# Shaping an antibody against a DUF2513 domain-containing protein

The antibody Fv studied here covers a helical face of a DUF2513 domain-containing protein and an adjoining loop. Leucines and phenylalanines give this surface a hydrophobic patch, with polar and charged residues nearby.

Target sequence: MTIAGYIKQRFSYIGEMSDVGASDFALDFGFNADKEASTEDKKLIGTLIDGFIEKNILHPTSVDESGFSASWSVDSIKTHIKLLLKKYGIDLNEETAAIVGLSVIKDVSDIW

Starting Fv: VH: QVQLQESGPGLVKPSQTLSLTCSFSGFSSSSDGQGWGWIRQPSGKGLEWLAYIFNPDVILYNPSLKSRLTISKDTSKNQVSLKITSVTAADTAVYFCARGFPYIFNYWGQGTLVTVSS VL: DIQMTQSTSSLSASVGDRVTITCRASQRISRSLAWYQQKPGKAVKLLIYYASRLQSGVPSRFSGSGSGTDYTLTISSLQQEDFATYFCQQYFDSPRTFGQGTKLEIK

Folding the sequences together gives this model.
């Protein structure tokens, strides 16, 4: 499994990452996308991806619970998430999109 | 703008521990996935990568020096530190701190000279 | 460890010249190569990564190429501010290793 392939796999729980996006993510973080991922590579990349997802994609929803009420700040956070998803070719699954407020999923009636 | 400033003892005696500090300012809370590292340059020689820290769980060391190196980050002081134990004359170098990714650094300090001499 | 060799330690040139600096790896590094610029008393600057990708803010007169074991940095039209020492660096495998540098001097 290449480093790009492993990155794609690590992102898979939030959605589907494009092959080009996984390659660009690898190169932006100083890895070789086409190199076979060693056990150490997987540990480093996994930790970096977990932090990246938490702080850049999932984190804004936890901050909003602290009384953050300005619609401008919420819209700016959503715009930032959308730009990152576009940059790395990530198509969020429905569950994650709903969590971060980018879904067209209706309220409780869409939960199955 | 990221600013990096190394601070070190200048002179260290053999067998002692060399301690270096890097103070940083700018986008220290950036979520761009960048961390901090140390590189050294012995006089008239090439650069040698030493260590990298992103967080306590992502720390890398040069394997040939791993047993003597400790890198740490104090986010409350905006500082990264490097310790090198049991120094010898071979550890005499200009020491740079840097910011970037595990193997590629975008921003470097201007360096601080450390001399190991009796 | 992967050894990086810059066979030319010093190179003289004039403003406006096209300059090529070479770097050879002791084994194939799959384009995991960076180029840095170092000037006395100034911070080291990343120019090129992944053999040919230009770092943000670096002038387009700088370019990189190569594959396998042989890599080059090219400055298409040398400027006064380009007189410096240039290092290649591999990041294919641990530890990261640098070439010994090529000093580009005014003729």
């Amino acid at each position: 499994m290449t480093i790009a392939g492993y990155i794609k796999q690590r992102f898979s729980y939030i959605g589907e990452m494009s092959d080009v996006g996984a390659s660009d993510f690898a190169l932006d973080f100083g890895f070789n996308a086409d190199k076979e991922a060693s056990t150490e590579d997987k540990k480093l990349i996994g930790t970096l991806i977990d932090g990246f997802i938490e702080k850049n994609i999932l984190h804004p929803t936890s901050v909003d619970e602290s009384g953050f009420s300005a619609s401008w700040s919420v819209d700016s956070i959503k715009t930032h998430i959308k730009l990152l998803l576009k940059k790395y070719g990530i198509d969020l699954n429905e569950e994650t999109a709903a969590i971060v407020g980018l879904s067209v999923i209706k309220d409780v009636s869409d939960i199955w | 703008q990221v600013q990096l400033q190394e601070s070190g003892p200048g002179l260290v005696k053999p067998s002692q521990t060399l301690s270096l500090t890097c103070s940083f300012s700018g986008f220290s809370s950036s979520s761009d996935g960048q961390g901090w590292g140390w590189i050294r340059q012995p006089s008239g020689k090439g650069l040698e990568w030493l260590a990298y820290i992103f967080n306590p769980d992502v720390i890398l060391y040069n394997p040939s020096l791993k047993s003597r190196l400790t890198i740490s980050k104090d986010t409350s002081k905006n500082q990264v530190s490097l310790k090198i134990t049991s120094v010898t004359a071979a550890d005499t170098a200009v020491y740079f701190c840097a910011r970037g990714f595990p193997y590629i650094f975008n921003y470097w300090g201007q360096g601080t000279l450390v001399t190991v001499s009796s | 460890d992967i050894q990086m060799t810059q066979s030319t330690s010093s190179l003289s040139a004039s403003v406006g010249d096209r300059v090529t600096i070479t770097c050879r790896a002791s084994q194939r590094i799959s384009r995991s190569l960076a180029w840095y610029q170092q000037k006395p008393g100034k911070a080291v600057k990343l120019l090129i990564y992944y053999a040919s990708r230009l770092q943000s803010g670096v002038p387009s007169r700088f370019s990189g190429s190569g594959s396998g074991t042989d890599y080059t940095l090219t400055i298409s039209s040398l400027q006064q501010e380009d007189f410096a020492t240039y290092f290649c660096q591999q990041y294919f495998d641990s530890p990261r290793t640098f070439g010994q540098g090529t000093k580009l001097e005014i003729k």

Antibody residues carry H: (heavy chain) or L: (light chain), while target residues have no prefix. Numbering is sequential along each chain. All structures and binding effects described here are computed, not measured. Each mutant is compared with its parent, the best design so far.

## 1. H:Asn55→Gln and H:Leu60→Val

This CDR-H2 pair is predicted to bind better and becomes the parent. H:Asn55 only grazes Thr47, whereas the longer glutamine rests against it. H:Val60 keeps the contact with Leu44 and adds Glu40. This packing may outweigh the loss of the salt bridge between L:Arg53 and Asp24.

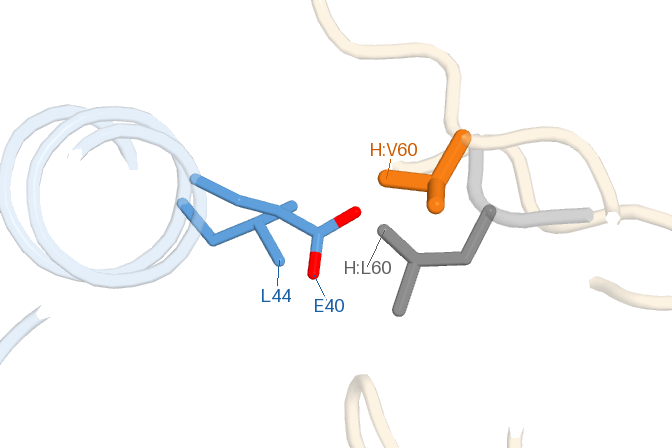
H:Leu60→Val beside Glu40 and Leu44, with the old side chain gray, the new one orange and target residues blue. Throughout, dashed lines are the polar contacts of just the one model drawn; the text counts only contacts that most of the models share.

## 2. H:Gly26→Tyr, H:Ser28→Lys, H:Ser30→Asn and L:Ser94→His

Predicted affinity falls sharply. In the parent, H:Ser28 brushes Asp64 and Ser66, L:Ser94 brushes Glu40, and the others make no lasting contact. Every replacement is larger, but the mutant has no reliable modelled placement, so crowding is only a guess.

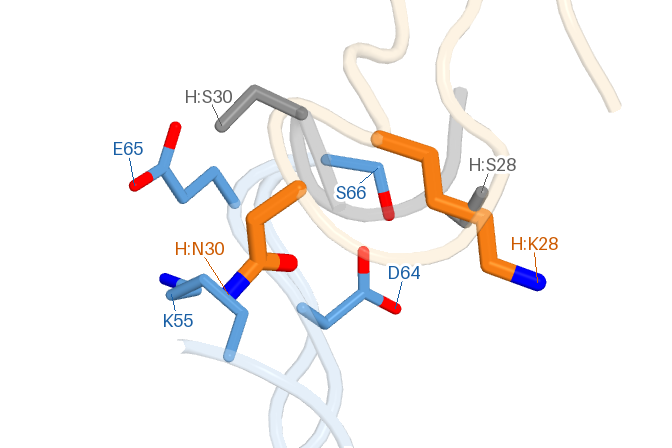
H:Ser30→Asn and H:Ser28→Lys overlaid on the parent's pose, with Lys55, Asp64, Glu65 and Ser66.

## 3. H:Phe54→Leu and H:Val60→Phe

Predicted binding is about the same, and the parent stays. H:Leu54 retains Thr47 but gives up Leu48, and H:Val58 loses Leu44. Meanwhile, H:Phe60 reaches Lys43 as well as Glu40 and Leu44. The gains and losses plausibly cancel.

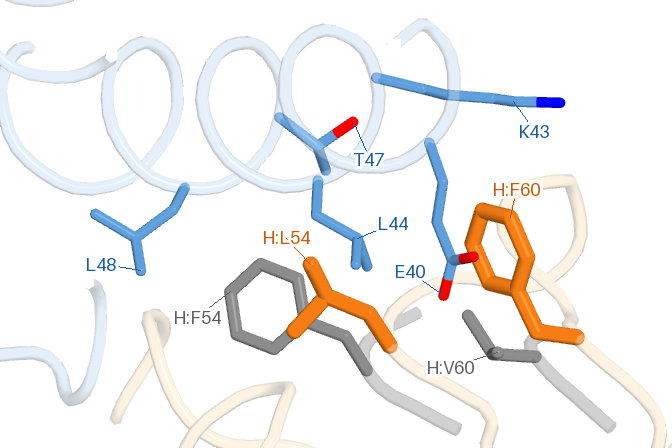
H:Phe54→Leu and H:Val60→Phe with Glu40, Lys43, Leu44, Thr47 and Leu48.

## 4. H:Tyr103→Pro and L:Ser32→Lys

The mutant is predicted to bind far more weakly. H:Tyr103, in CDR-H3, lies against Phe31 and Leu44 and hydrogen-bonds to Asp41, while L:Ser32 hydrogen-bonds to Asn32. Proline offers neither an aromatic ring nor a hydroxyl, a likely cost, although the new arrangement is uncertain.

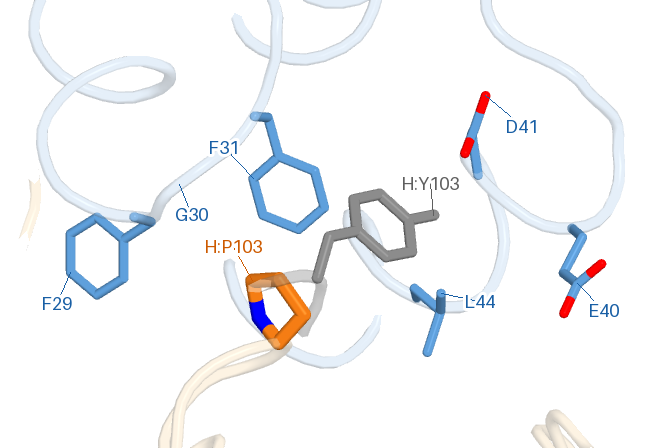
H:Tyr103→Pro with Phe31, Asp41, Leu44 and their neighbours.

## 5. H:Ser28→Gln, H:Ser29→His, H:Ile104→Leu and L:Ser94→Asn

Predicted binding is much weaker. The parent's CDR-H1 serines skim the stretch from Asp64 to Ser66, L:Ser94 skims Glu40, and H:Ile104 sits against Gly30. These sites may be sensitive to shape, but without a dependable model of the complex the cause stays open.

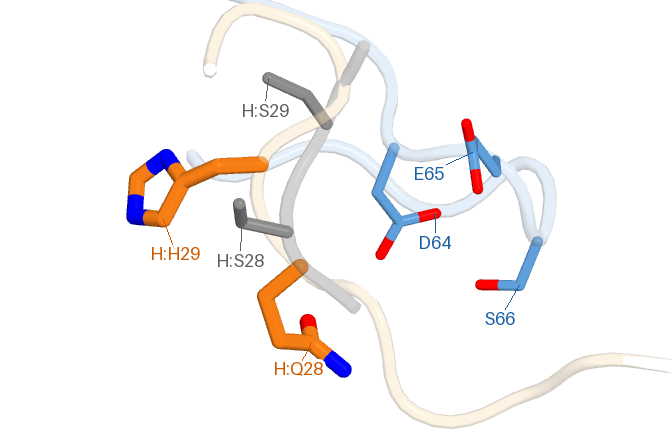
H:Ser29→His and H:Ser28→Gln near Asp64, Glu65 and Ser66.

## 6. H:Gly33→Glu and H:Tyr103→Pro

Here predicted affinity falls steeply. The tyrosine's ring and hydroxyl are removed again, and glutamate replaces a glycine that lightly touches Phe29 and Leu48. A charge probably suits those hydrophobic neighbours poorly, though the new contacts cannot be assigned.

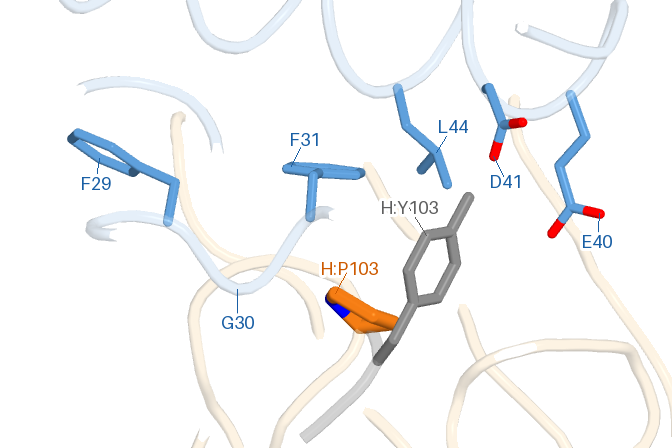
H:Tyr103→Pro amid Phe29, Gly30, Phe31, Glu40, Asp41 and Leu44.

## 7. H:Gln55→Leu and L:Ser30→Asp

This pair is predicted to bind far worse. In the parent, H:Gln55 leans on Thr47, and L:Ser30 has a backbone hydrogen bond with Asn32. Such a bond could survive a side-chain swap, and the mutant's position is unresolved, so the contacts do not explain the loss.

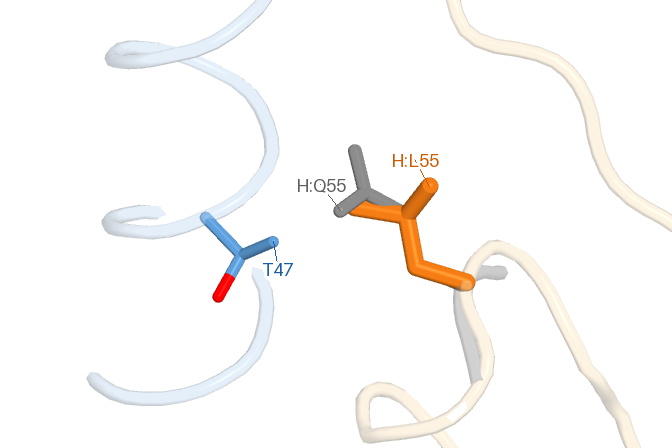
H:Gln55→Leu beside Thr47, superimposed on the parent's pose.

## 8. H:Tyr103→Pro and L:Ser32→Thr

Predicted binding is again far weaker, with no trustworthy bound structure. Threonine keeps a hydroxyl that could in principle reach Asn32. Suspicion therefore falls on replacing H:Tyr103, whose change to proline has now accompanied large losses with different partners.

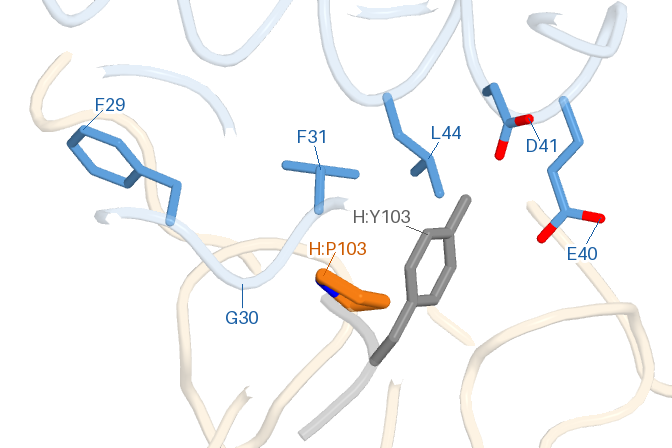
H:Tyr103→Pro and nearby residues, including Phe31, Glu40, Asp41 and Leu44.

## 9. H:Ile59→Thr and H:Phe101→Ile

Predicted affinity rises, and both changes are carried forward. H:Phe101 contacts Asp28 and Phe29, while the smaller isoleucine meets Phe29 and Gly30. Elsewhere, L:Phe92 gains contact with Asn32, and L:Asp93 forms a salt bridge with Lys35. The target loop may be settling more snugly against the antibody. Neither residue at H:59 steadily touches the target, but an indirect contribution remains possible.

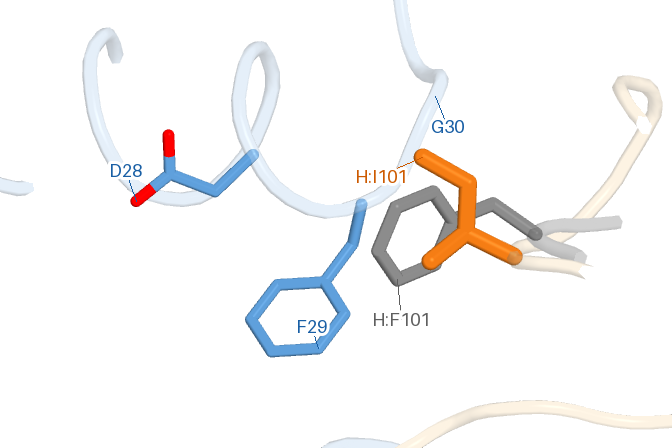
H:Phe101→Ile next to Asp28, Phe29 and Gly30.

## 10. H:Gly33→Leu and H:Tyr103→Arg

The result is predicted to bind much worse. H:Leu33 turns faint contacts with Phe29 and Leu48 into packing and adds Phe52. H:Arg103 keeps Phe31 and makes a salt bridge with Asp41, and L:Arg96 no longer sits near the like-charged Lys35. However, H:103 loses Leu44 and H:Pro102 loses Leu48. The attractive additions apparently cannot repay a disturbed fit of CDR-H3.

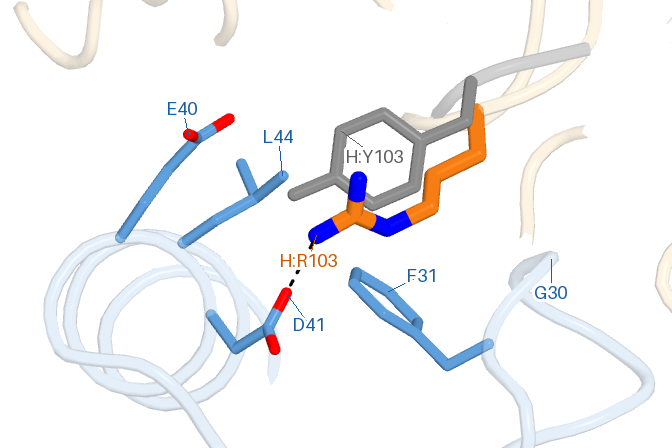
H:Tyr103→Arg with Gly30, Phe31, Glu40, Asp41 and Leu44.

## 11. H:Phe54→Leu and H:Ile101→Tyr

Predicted affinity is essentially unchanged, so the parent is kept. H:Leu54 holds Thr47 but loses Leu44 and Leu48, and H:Tyr101 holds Phe29 but loses Gly30. In possible compensation, H:Val58 gains Lys43, and the close approach of L:Arg96 to Lys35 disappears.

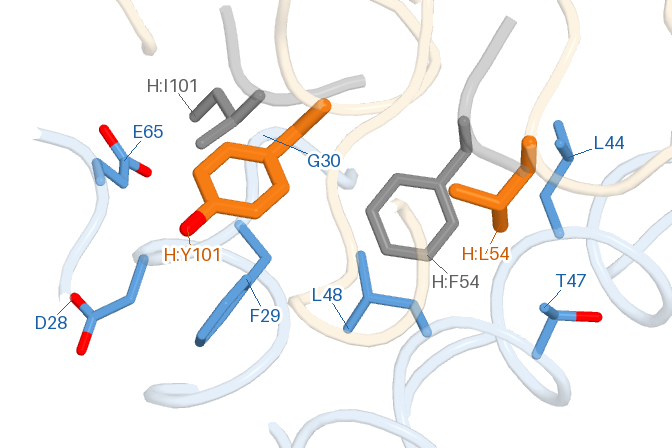
H:Phe54→Leu and H:Ile101→Tyr with residues including Phe29, Gly30, Leu44, Thr47 and Leu48.

## 12. H:Val60→Leu, H:Pro102→Phe, H:Tyr103→Pro and L:Ser32→Val

This combination is predicted to bind far more weakly. The parent's H:Pro102 nestles against Phe31, Leu44 and Leu48, and H:Val60 touches Glu40. The mutant cannot be placed reliably, but it likely reshapes CDR-H3, and it lacks the hydroxyls at H:103 and L:32, positions that hydrogen-bond to Asp41 and Asn32 in the parent.

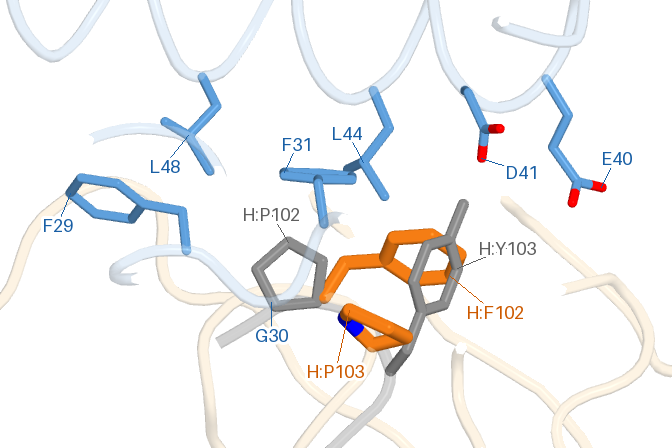
H:Pro102→Phe and H:Tyr103→Pro overlaid on the parent's pose, near Phe31, Asp41, Leu44 and Leu48.

## 13. H:Asp32→Glu, H:Val58→Ile, L:Ser32→Asp and L:Arg96→Tyr

Predicted affinity falls a long way. In the parent, H:Asp32 grazes Phe29, H:Val58 covers Leu44 and Thr47, and L:Ser32 bonds to Asn32. Removing L:Arg96 might relieve repulsion from Lys35, but the mutant is also more negative against a surface bearing several acids. Its geometry is too uncertain to identify a cause.

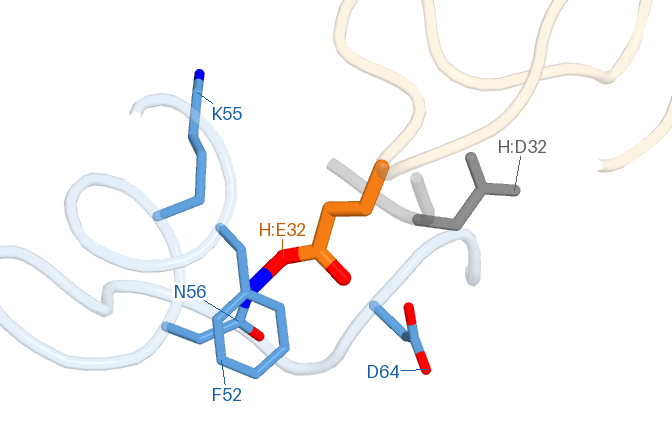
H:Asp32→Glu with Phe52, Lys55, Asn56 and Asp64.

## 14. H:Ser31→Thr, H:Asp32→Val, H:Pro56→Gly and L:Phe92→Tyr

This mutant is predicted to bind much more tightly and becomes the parent. Where H:Asp32 hardly reaches Phe29, valine fits against Gly51, Phe52 and Lys55. A nonpolar side chain is cheaper to bury than a carboxylate, which may explain the gain, although no mutant isolates this change.

H:Thr31 gives up the serine's contact with Lys55, H:Gly56 now brushes Thr47, and L:Tyr92 preserves the contacts with Asn32 and Lys35. H:Val58 gains Lys43, while H:Gln55 loses Thr47 and H:Pro102 loses Leu48.

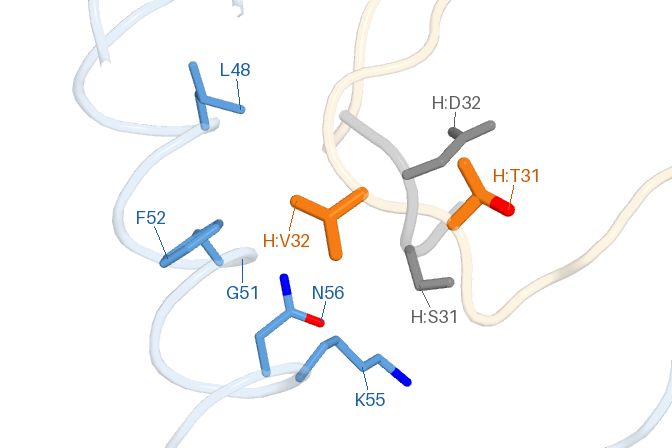
H:Asp32→Val and H:Ser31→Thr with Leu48, Gly51, Phe52, Lys55 and Asn56.

## 15. H:Tyr52→Phe and H:Phe54→Trp

Predicted binding is far weaker. H:Phe52 loses the tyrosine's contact with Leu44, although H:Trp54 still covers Leu44 and Leu48. H:Tyr103 also loses its hydrogen bonds to Glu40 and Asp41, and L:Arg53 its salt bridge with Asp28. These conservative swaps may shift how the whole Fv sits.

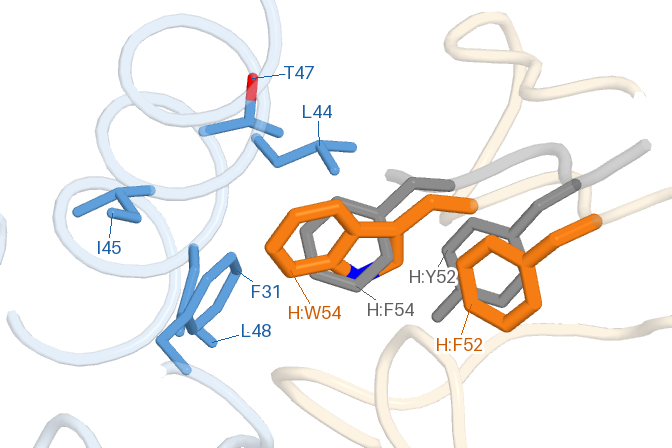
H:Phe54→Trp and H:Tyr52→Phe with Phe31, Leu44, Ile45, Thr47 and Leu48.

## 16. H:Phe27→Tyr and L:Ser32→Asn

The pair is predicted to bind worse. L:Asn32 touches the target's Asn32 without the serine's hydrogen bond, and L:Tyr92 stops packing there. Neither ring at H:27 makes lasting contact, so the light-chain change is the likelier cause.

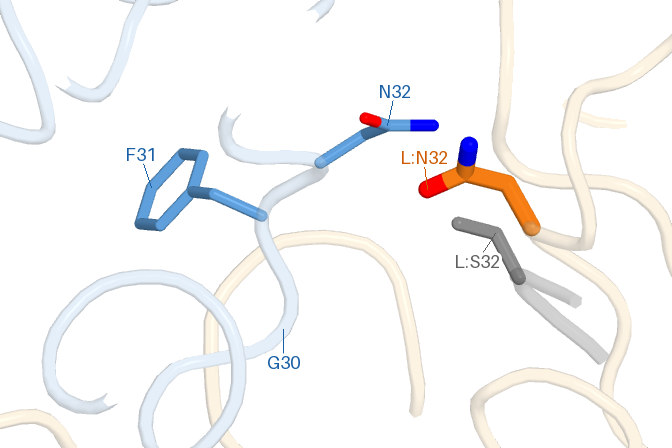
L:Ser32→Asn beside the target's Gly30, Phe31 and Asn32.

## 17. H:Tyr52→Phe and H:Pro102→Ala

Predicted affinity falls. H:Phe52 again lets go of Leu44. H:Ala102 keeps Phe31 and adds Gly30, and H:Tyr103 gains packing against Glu40. Against this, L:Tyr91 loses Gly30, L:Tyr92 loses Asn32, and L:Asp93 loses its salt bridge with Lys35. Proline's rigidity may help align both chains on the target loop.

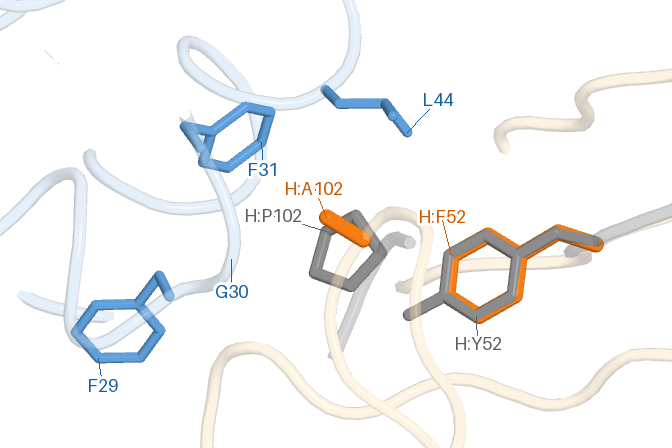
H:Pro102→Ala and H:Tyr52→Phe with Phe29, Gly30, Phe31 and Leu44.

## What the target wants

Mutant 14, which also carries the changes of mutants 1 and 9, is the best design and is predicted to bind far better than the start.

Final Fv: VH: QVQLQESGPGLVKPSQTLSLTCSFSGFSSSTVGQGWGWIRQPSGKGLEWLAYIFQGDVTVYNPSLKSRLTISKDTSKNQVSLKITSVTAADTAVYFCARGIPYIFNYWGQGTLVTVSS VL: DIQMTQSTSSLSASVGDRVTITCRASQRISRSLAWYQQKPGKAVKLLIYYASRLQSGVPSRFSGSGSGTDYTLTISSLQQEDFATYFCQQYYDSPRTFGQGTKLEIK

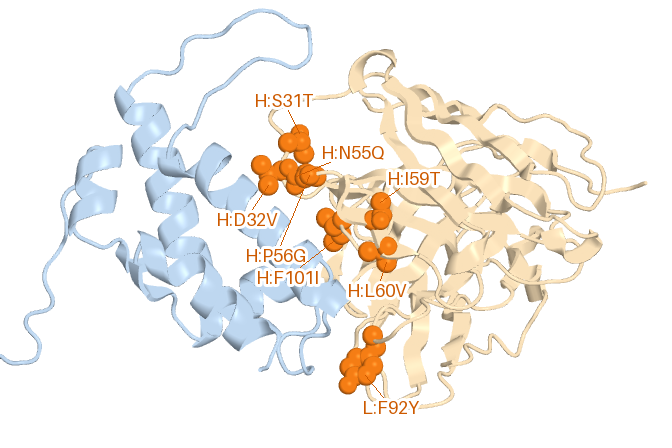
The final complex, with the target pale blue, the binder pale orange and side chains that differ from the start as orange spheres.

The predictions favor H:Pro102 and H:Tyr103 against Phe31, with the tyrosine also covering Leu44 and hydrogen-bonding to Glu40 and Asp41. Around them, they favor compact nonpolar side chains: H:Val32 by Phe52, H:Ile101 by Phe29, and H:Val58 and H:Val60 by Leu44, which H:Tyr52 also contacts. On the light chain, they favor a small hydrogen-bonding serine at L:32 for Asn32, an aromatic ring at L:92, and complementary charges from L:Arg53 to Asp28 and L:Asp93 to Lys35.

Positions H:54, H:60 and H:101 tolerate some exchange between aliphatic and aromatic residues. The predictions argue against replacing H:Tyr103, H:Pro102 or L:Ser32, enlarging H:Gly33, or removing the hydroxyl of H:Tyr52. Since every mutant combines changes, each of these preferences remains an inference.